Editing a minibinder against a periplasmic solute-binding protein

The target was a periplasmic solute-binding protein from Enterobacteriaceae: MKSRVGVPWFQMGYQPGRYLVQWAHGKPLNVLLMPGPDNAGGSKEMVEGFRAAIAGSPVRIVDIALGDNDIEIQRNLLQEMLERHPEIDVVAGTAIAAEAAMGEGRNLKTPLTVVSFYLSHQVYRGLKRGRVIMAASDQMVWQGELAVEQAIRQLQGQSVSDMSAHDFSSDAEKCRP

The starting design was a 63-residue minibinder: EDHEINLMGVLKNTDDVDEEVLSLLEQFKKFDDDDDDDDDFVIVSYYVDKFDGNKFVTLTLKL

The two are predicted to dock like this:
């Protein structure tokens, strides 16, 4: 059988969404999604996975903040979203978004819950220190030796056209904006 | 300080739940880059949940 291993973008969003529904025990949650760049594969699928997981529950997405996976960009996006949506309870996003959220959480008077779509060194530290409540840890080892973080760094550093023909979701065209 | 760490993964082969739990822990440990700490995690619990045709493991660890 000839099959290719692709990044499981949908499941990366689905797992945190499913966890939050269980974690909330029926309580409403106001979630900001920070799934990374608009023009890279995966962001759209992660949002779709999260939506599917929370369907019919009191967990809701109040906004989606797209931007390059750069700590300064993600920090600025988060600051803008917290001002726009003071009701945000939860930030769910990329490992860089989670890192930004951990930093901003220290400065907030109200608690900010952080969930990561995948592991990274910073998310690992956040989990150990109680600043991140959960991370999806995909047991899908890429064929070969790449960790999920390494794979995401490679894929988000490449043009979408270099990735779109093979193993990644066909829904992730060159990200329109 | 003593808090629980929660990881979630999708089960691909339900016949080998214990092996999938250990694989999840091993994947998690690969993110340790702190030479100052020797992190010995204890598995507190895990449970399997089923939703929409998928099975998930939630693994709870403690330092």
């Amino acid at each position: 059988m000839k099959s290719r291993v692709g990044v499981p973008w949908f499941q990366m969003g689905y797992q945190p969404g499913r966890y939050l529904v269980q974690w909330a025990h029926g309580k409403p949650l106001n979630v900001l999604l920070m799934p990374g760049p608009d023009n890279a594969g995966g962001s759209k699928e992660m949002v779709e996975g999260f939506r599917a997981a929370i369907a019919g529950s009191p967990v809701r997405i109040v906004d989606i903040a797209l931007g390059d996976n750069d700590i300064e960009i993600q920090r600025n996006l988060l600051q803008e979203m917290l001002e726009r949506h003071p009701e945000i309870d939860v930030v769910a996003g990329t490992a860089i978004a989670a890192e930004a959220a951990m930093g901003e959480g220290r400065n907030l008077k109200t608690p900010l819950t952080v969930v990561s779509f995948y592991l990274s060194h910073q998310v690992y530290r956040g989990l150990k220190r109680g600043r991140v409540i959960m991370a999806a840890s995909d047991q899908m080892v890429w064929q070969g030796e790449l960790a999920v973080e390494q794979a995401i760094r490679q894929l988000q550093g490449q043009s979408v056209s270099d990735m779109s023909a093979h193993d990644f979701s066909s829904d992730a065209e060159k990200c329109r904006p | 300080e003593d808090h629980e760490i929660n990881l979630m993964g999708v089960l691909k082969n339900t016949d080998d739940v214990d092996e999938e739990v250990l694989s999840l822990l091993e994947q998690f440990k690969k993110f340790d880059d702190d030479d100052d700490d020797d992190d010995d995690f204890v598995i507190v619990s895990y449970y399997v949940d089923k939703f929409d045709g998928n099975k998930f493991v939630t693994l709870t660890l403690k330092l």

Every verdict on binding here comes from a predicted interface, with structures and outcomes alike computed rather than measured.

The binder's first strand paired through its backbone with target A135 and S137. On one side, F28 and F31 of the binder's helix rested against target L119 and Y124, while nearby aspartates met target R125 and K128. On the other, the binder's second and third strands reached the target helix bearing Y14, Q15 and R18. Each mutant was made from the working design, meaning the best binder so far.

1. L24F/F56Y scored far below the starting design and was dropped. Binder L24, in the helix, had grazed target S137, and binder F56, in the third strand, had rested on target Q15. Both edits added bulk, but the mutant could not be placed reliably, so crowding was only a possible explanation.

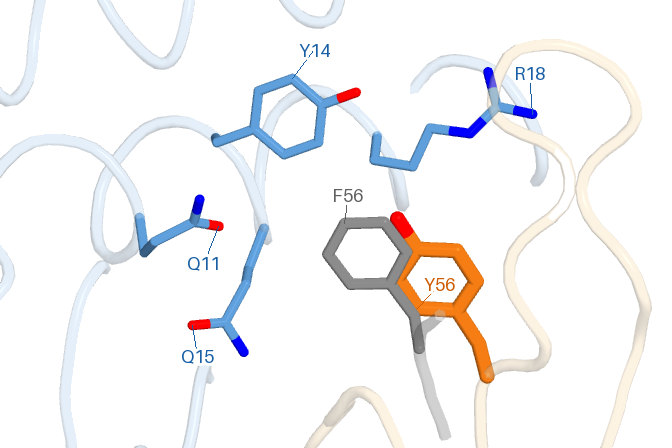
F56Y overlaid on the earlier pose, with the old side chain gray, the new one orange, and target Q11, Y14, Q15 and R18 blue. These views use one predicted model apiece and draw its polar contacts as dashes; a bond that most other predictions lack is treated as absent in the text.

2. V21D/D37Y was predicted to be strongly deleterious. Neither the binder's helical V21 nor its loop residue D37 had touched the target consistently, and no dependable complex emerged. The contacts did not explain the result.

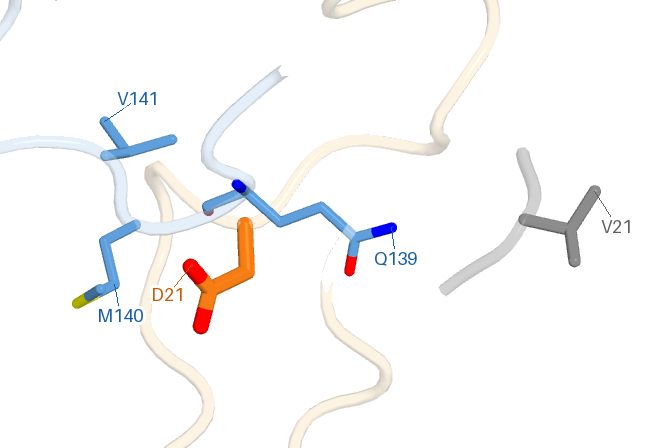
V21D overlaid on the earlier pose, with target Q139, M140 and V141.

3. E20D/F51H was predicted to be neutral and was not kept. In the binder's second strand, H51 preserved the phenylalanine's contact with target Y14 and added a hydrogen bond to Q11, while helical D20 only brushed target Q143. The binder shifted, and its Y47 bonded to target Q22. Extra hydrogen bonds may bring little when they merely replace bonds to water.

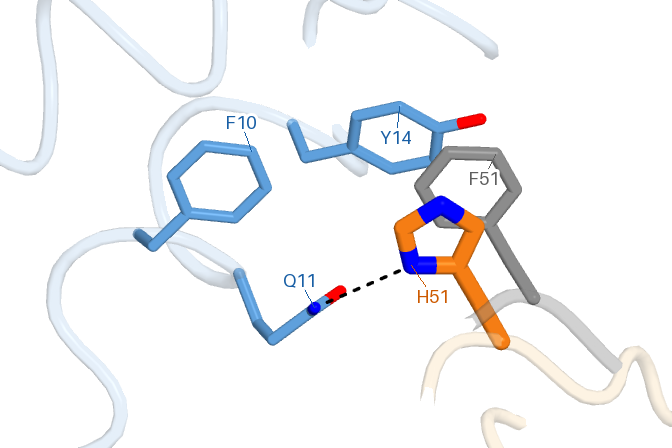
F51H with target F10, Q11 and Y14, the old binder overlaid on the new pose.

4. For L24K/F31Q, the predicted effect was strongly negative. Binder F31 had lain against target L119, S120 and Y124, whereas the mutant had no convincing placement. Making both helix positions polar probably removed useful hydrophobic surface, although their effects could not be separated.

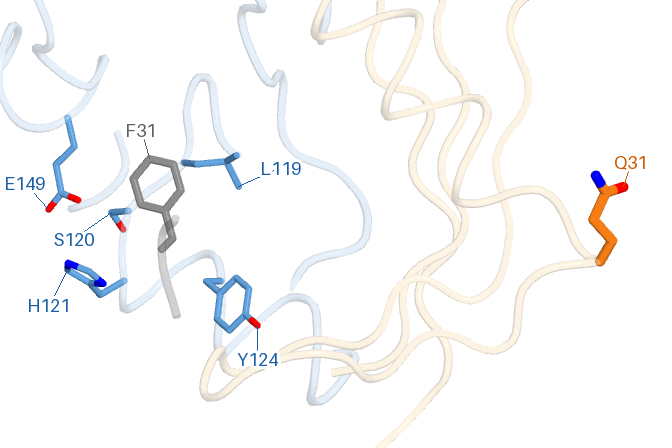
F31Q overlaid on the earlier pose, with target L119, S120, H121 and Y124.

5. With G9Q/D33L, the modelled interface deteriorated sharply. Binder G9 had sat in the pairing strand, just touching target S137, and helical D33 had contacted target H121 and formed a salt bridge with R125. The mutant's position was uncertain; either a crowded strand or the lost charge could have contributed.

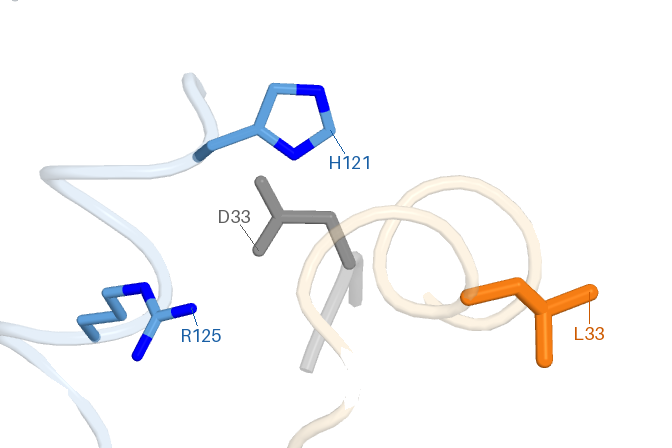
D33L overlaid on the earlier pose, with target H121 and R125.

6. E20K/F41I was predicted to weaken binding, so the starting design remained. Binder K20 gained a salt bridge to target D138, where glutamate had made no lasting contact. In the binder's loop, however, I41 lost the phenylalanine's packing against target Y124 and K128. That loss may have outweighed the new charge pair and some added first-strand contacts.

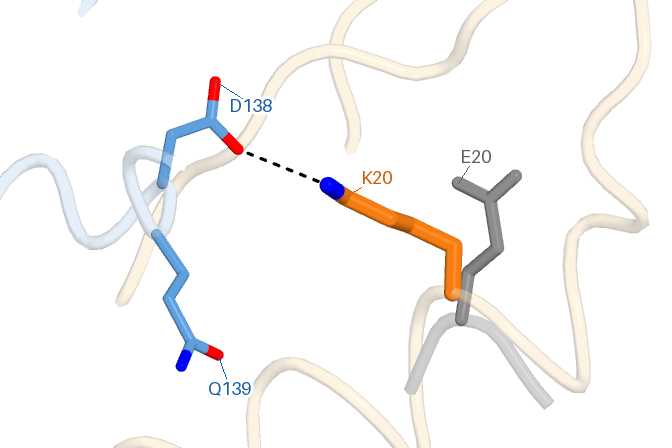
E20K with target D138 and Q139.

7. M8G/D33R scored above the starting design and became the working design. Binder G8 gave up the methionine's packing against target Q15 and M134 but retained the backbone bonds to A135 and S137. Binder R33 stayed against target H121 without the salt bridge to R125. The binder moved, bringing its G9 backbone to target Q15, its Q27 to Q139 and its T58 to Y19. Removing a side chain may have let the strand settle better, though neither edit was tested alone.

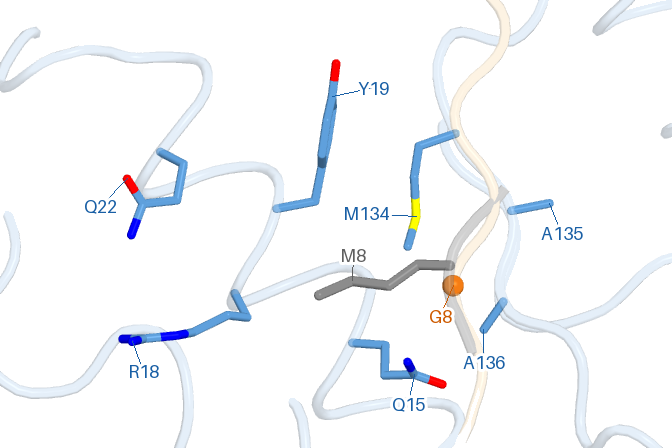
M8G with target Q15, Y19, M134, A135 and A136.

8. L24Q/F31W had a negative predicted effect. Binder Q24 kept the leucine's contact with target Q139, added L119 and M140, and hydrogen-bonded to S137. The larger W31 lost target L119 and the backbone bond to H121. As the binder shifted, its V10 gained backbone bonds while its Q27, R33 and F51 lost packing. The new contacts apparently did not compensate for a disturbed fit.

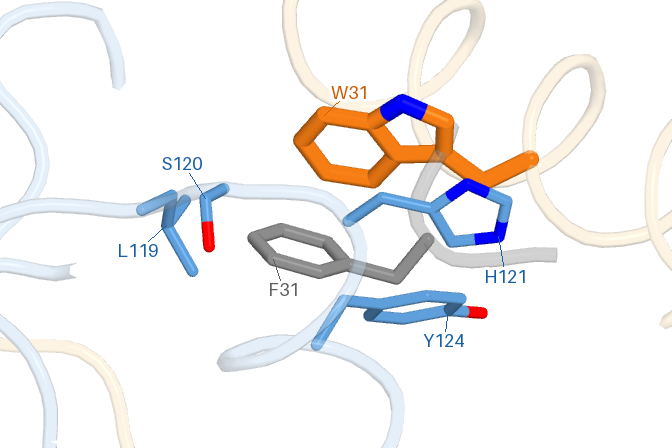
F31W with target L119, S120, H121 and Y124, the old binder overlaid on the new pose.

9. L11I/D18E/F28V was predicted to be beneficial, and all three edits were carried forward. Binder positions 11 and 18 had no persistent target contact before or after. Helical V28 kept target Y124 but gave up the phenylalanine's reach to L119 and L127. In the shifted complex, binder K12 formed a salt bridge with target D138, and binder Q27 moved from target Q139 to W142. The smaller side chain may have helped reseat the helix, but the other edits could also have mattered.

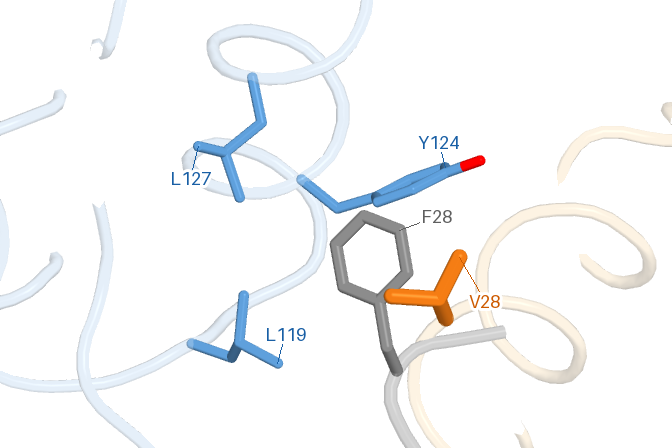
F28V with target L119, Y124 and L127.

10. K12M/L24P/K30L scored far below the working design. The edits removed binder K12, the partner of target D138, and binder K30, which had leaned on target W142. No reliable arrangement was found. Proline lacks a backbone amide hydrogen, so P24 may also have disrupted the binder's helix.

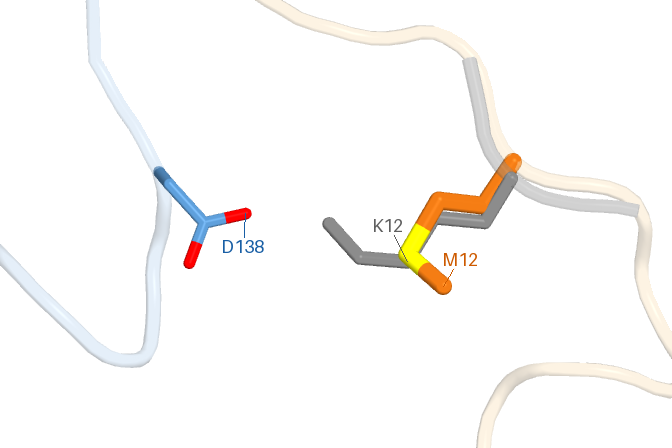
K12M overlaid on the earlier pose, with target D138.

11. H3E/F56T was predicted to weaken binding greatly. Binder H3, in the first strand, had hydrogen-bonded to the target backbone at L127, K128 and G130, while binder F56 had covered target Q11, Y14 and Q15. Glutamate cannot normally donate to backbone carbonyls, and threonine offers far less surface than a ring. Both explanations were plausible, but the new contacts could not be established.

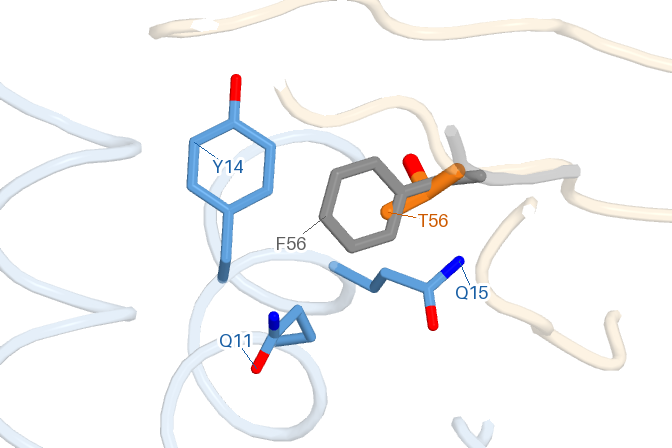
F56T overlaid on the earlier pose, with target Q11, Y14 and Q15.

12. The modelled interface deteriorated with H3S/N6V/V28F. Binder S3 lost the histidine's contacts. Further along the strand, V6 still lay against target Y19 and M134 but lacked the asparagine's hydrogen bonds to Y19 and the I133 backbone. Restoring binder F28 regained target L119, while the salt bridge from binder K12 to target D138 disappeared. Lost polar anchoring was a possible cause, though no edit was isolated.

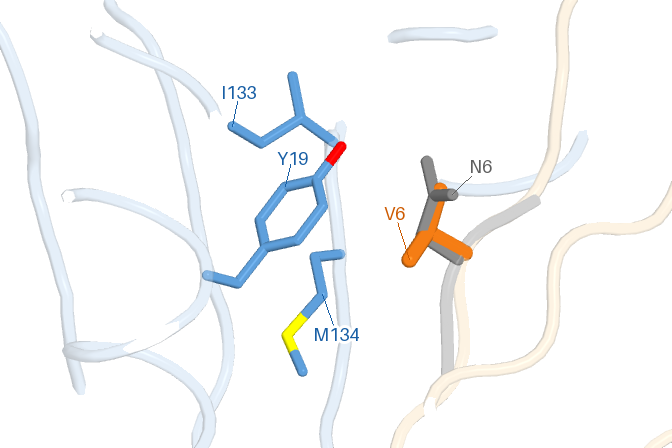
N6V with target Y19, I133 and M134.

13. G8A/F31Y/F56M scored about level with the working design and was set aside. Binder A8 kept the strand pairing and added contact with target Q15 and A136. Despite a shift of the binder, its Y31 and M56 touched the same target residues as the phenylalanines had. These conservative edits seemed tolerable together, although opposing effects could have cancelled.

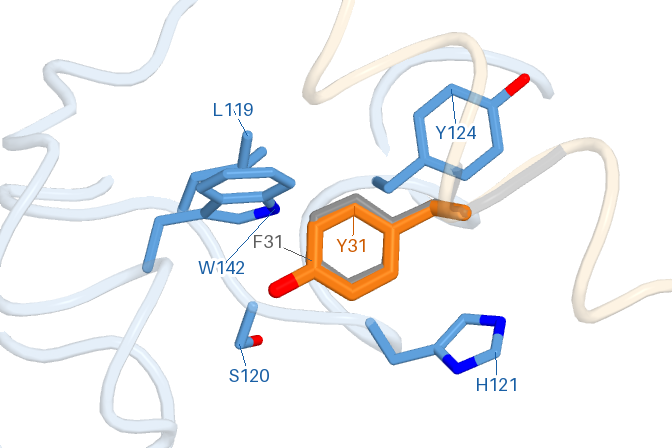
F31Y with target L119, H121, Y124 and W142, the old binder overlaid on the new pose.

14. N6H/V48I was predicted to be neutral, leaving the working design unchanged. Binder position 48, in the second strand, stayed out of contact. Like valine earlier, binder H6 kept its packing against target Y19 and M134 and its backbone bond to A135, but lost the side-chain hydrogen bonds. This suggested that those bonds were dispensable and did not by themselves explain mutant 12.

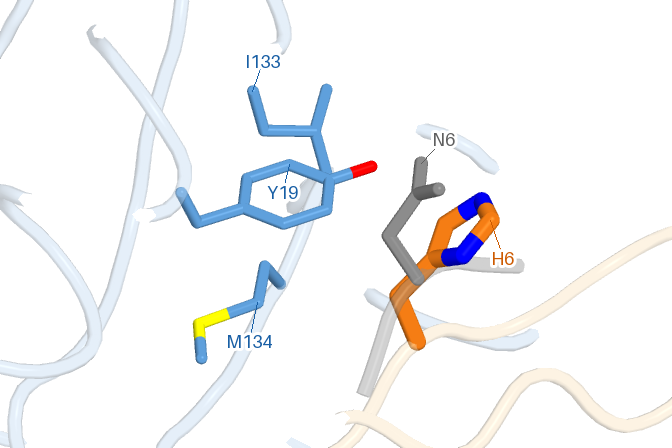
N6H with target Y19, I133 and M134.

15. F31Y/Y47R was predicted to strengthen binding, and both edits entered the working design. Binder Y31 stayed against target L119, S120, H121 and Y124, losing W142 but gaining a backbone bond to H121. In the second strand, R47 only skimmed target Q22, to which the tyrosine had bonded. Binder E20 and D35 gained hydrogen bonds to target Q139 and H121, respectively, while other contacts lapsed, including binder K12's salt bridge. F31Y had also appeared in a neutral mutant, so the gain could not be assigned to it alone.

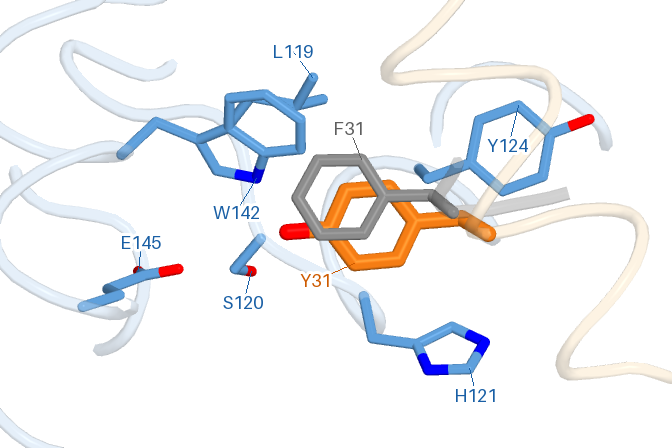
F31Y with target L119, S120, H121, Y124, W142 and E145.

16. H3M/G8N had a large negative predicted effect. Methionine could not reproduce binder H3's hydrogen bonds to the target backbone at L127 and G130, and asparagine put a polar side chain where binder G8 paired with target A135 and S137. Either might have unseated the strand, but the mutant gave no trustworthy complex to inspect.

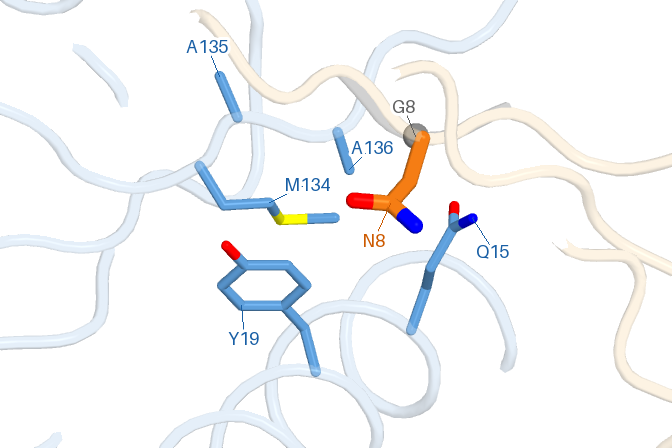
G8N overlaid on the earlier pose, with target Q15, Y19, M134, A135 and A136.

The best design overall was mutant 15, carrying M8G/L11I/D18E/F28V/F31Y/D33R/Y47R. It scored far above the start, and its interface was predicted with confidence.

Its sequence was: EDHEINLGGVIKNTDDVEEEVLSLLEQVKKYDRDDDDDDDFVIVSYRVDKFDGNKFVTLTLKL

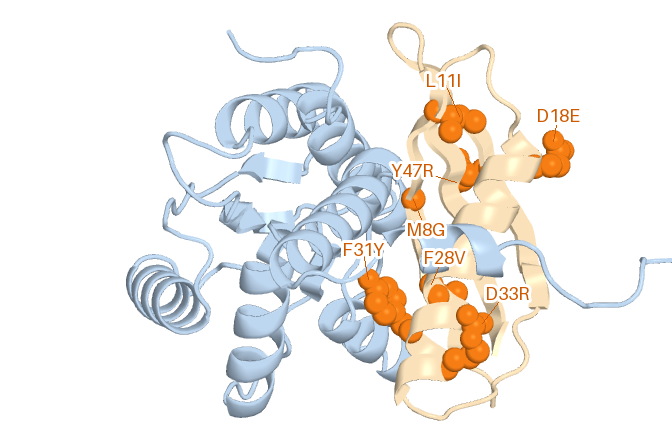
The final complex, with the target pale blue, the binder pale orange and side chains that differ from the start as orange spheres.

Against this target, the predictions favored a binder strand paired with target A135 and S137 through positions 6 and 8. Glycine at binder position 8 accompanied an improvement, and alanine appeared tolerable. Position 6 accepted asparagine or histidine against target Y19 and M134. Histidine at binder position 3 reached the target backbone around L127 and G130, and every mutant replacing it scored lower, though always with other edits present.

On either side of that strand, the predictions favored well-fitted packing. In the binder, this meant phenylalanine or tyrosine at 31 over target L119 and Y124, a compact valine at 28, phenylalanine at 41, a ring at 51 against target Y14, and phenylalanine or possibly methionine at 56. Binder aspartates at 32, 35, 37 and 39 complemented target R125 and K128.

The predictions disfavored mutants that replaced binder L24, put glutamine or tryptophan at 31, put threonine or tyrosine at 56, or introduced amide side chains at 8 or 9. Because all of these edits came in combinations, each preference remained tentative. An added hydrogen bond or salt bridge was no assurance of stronger predicted binding, particularly when existing packing was lost.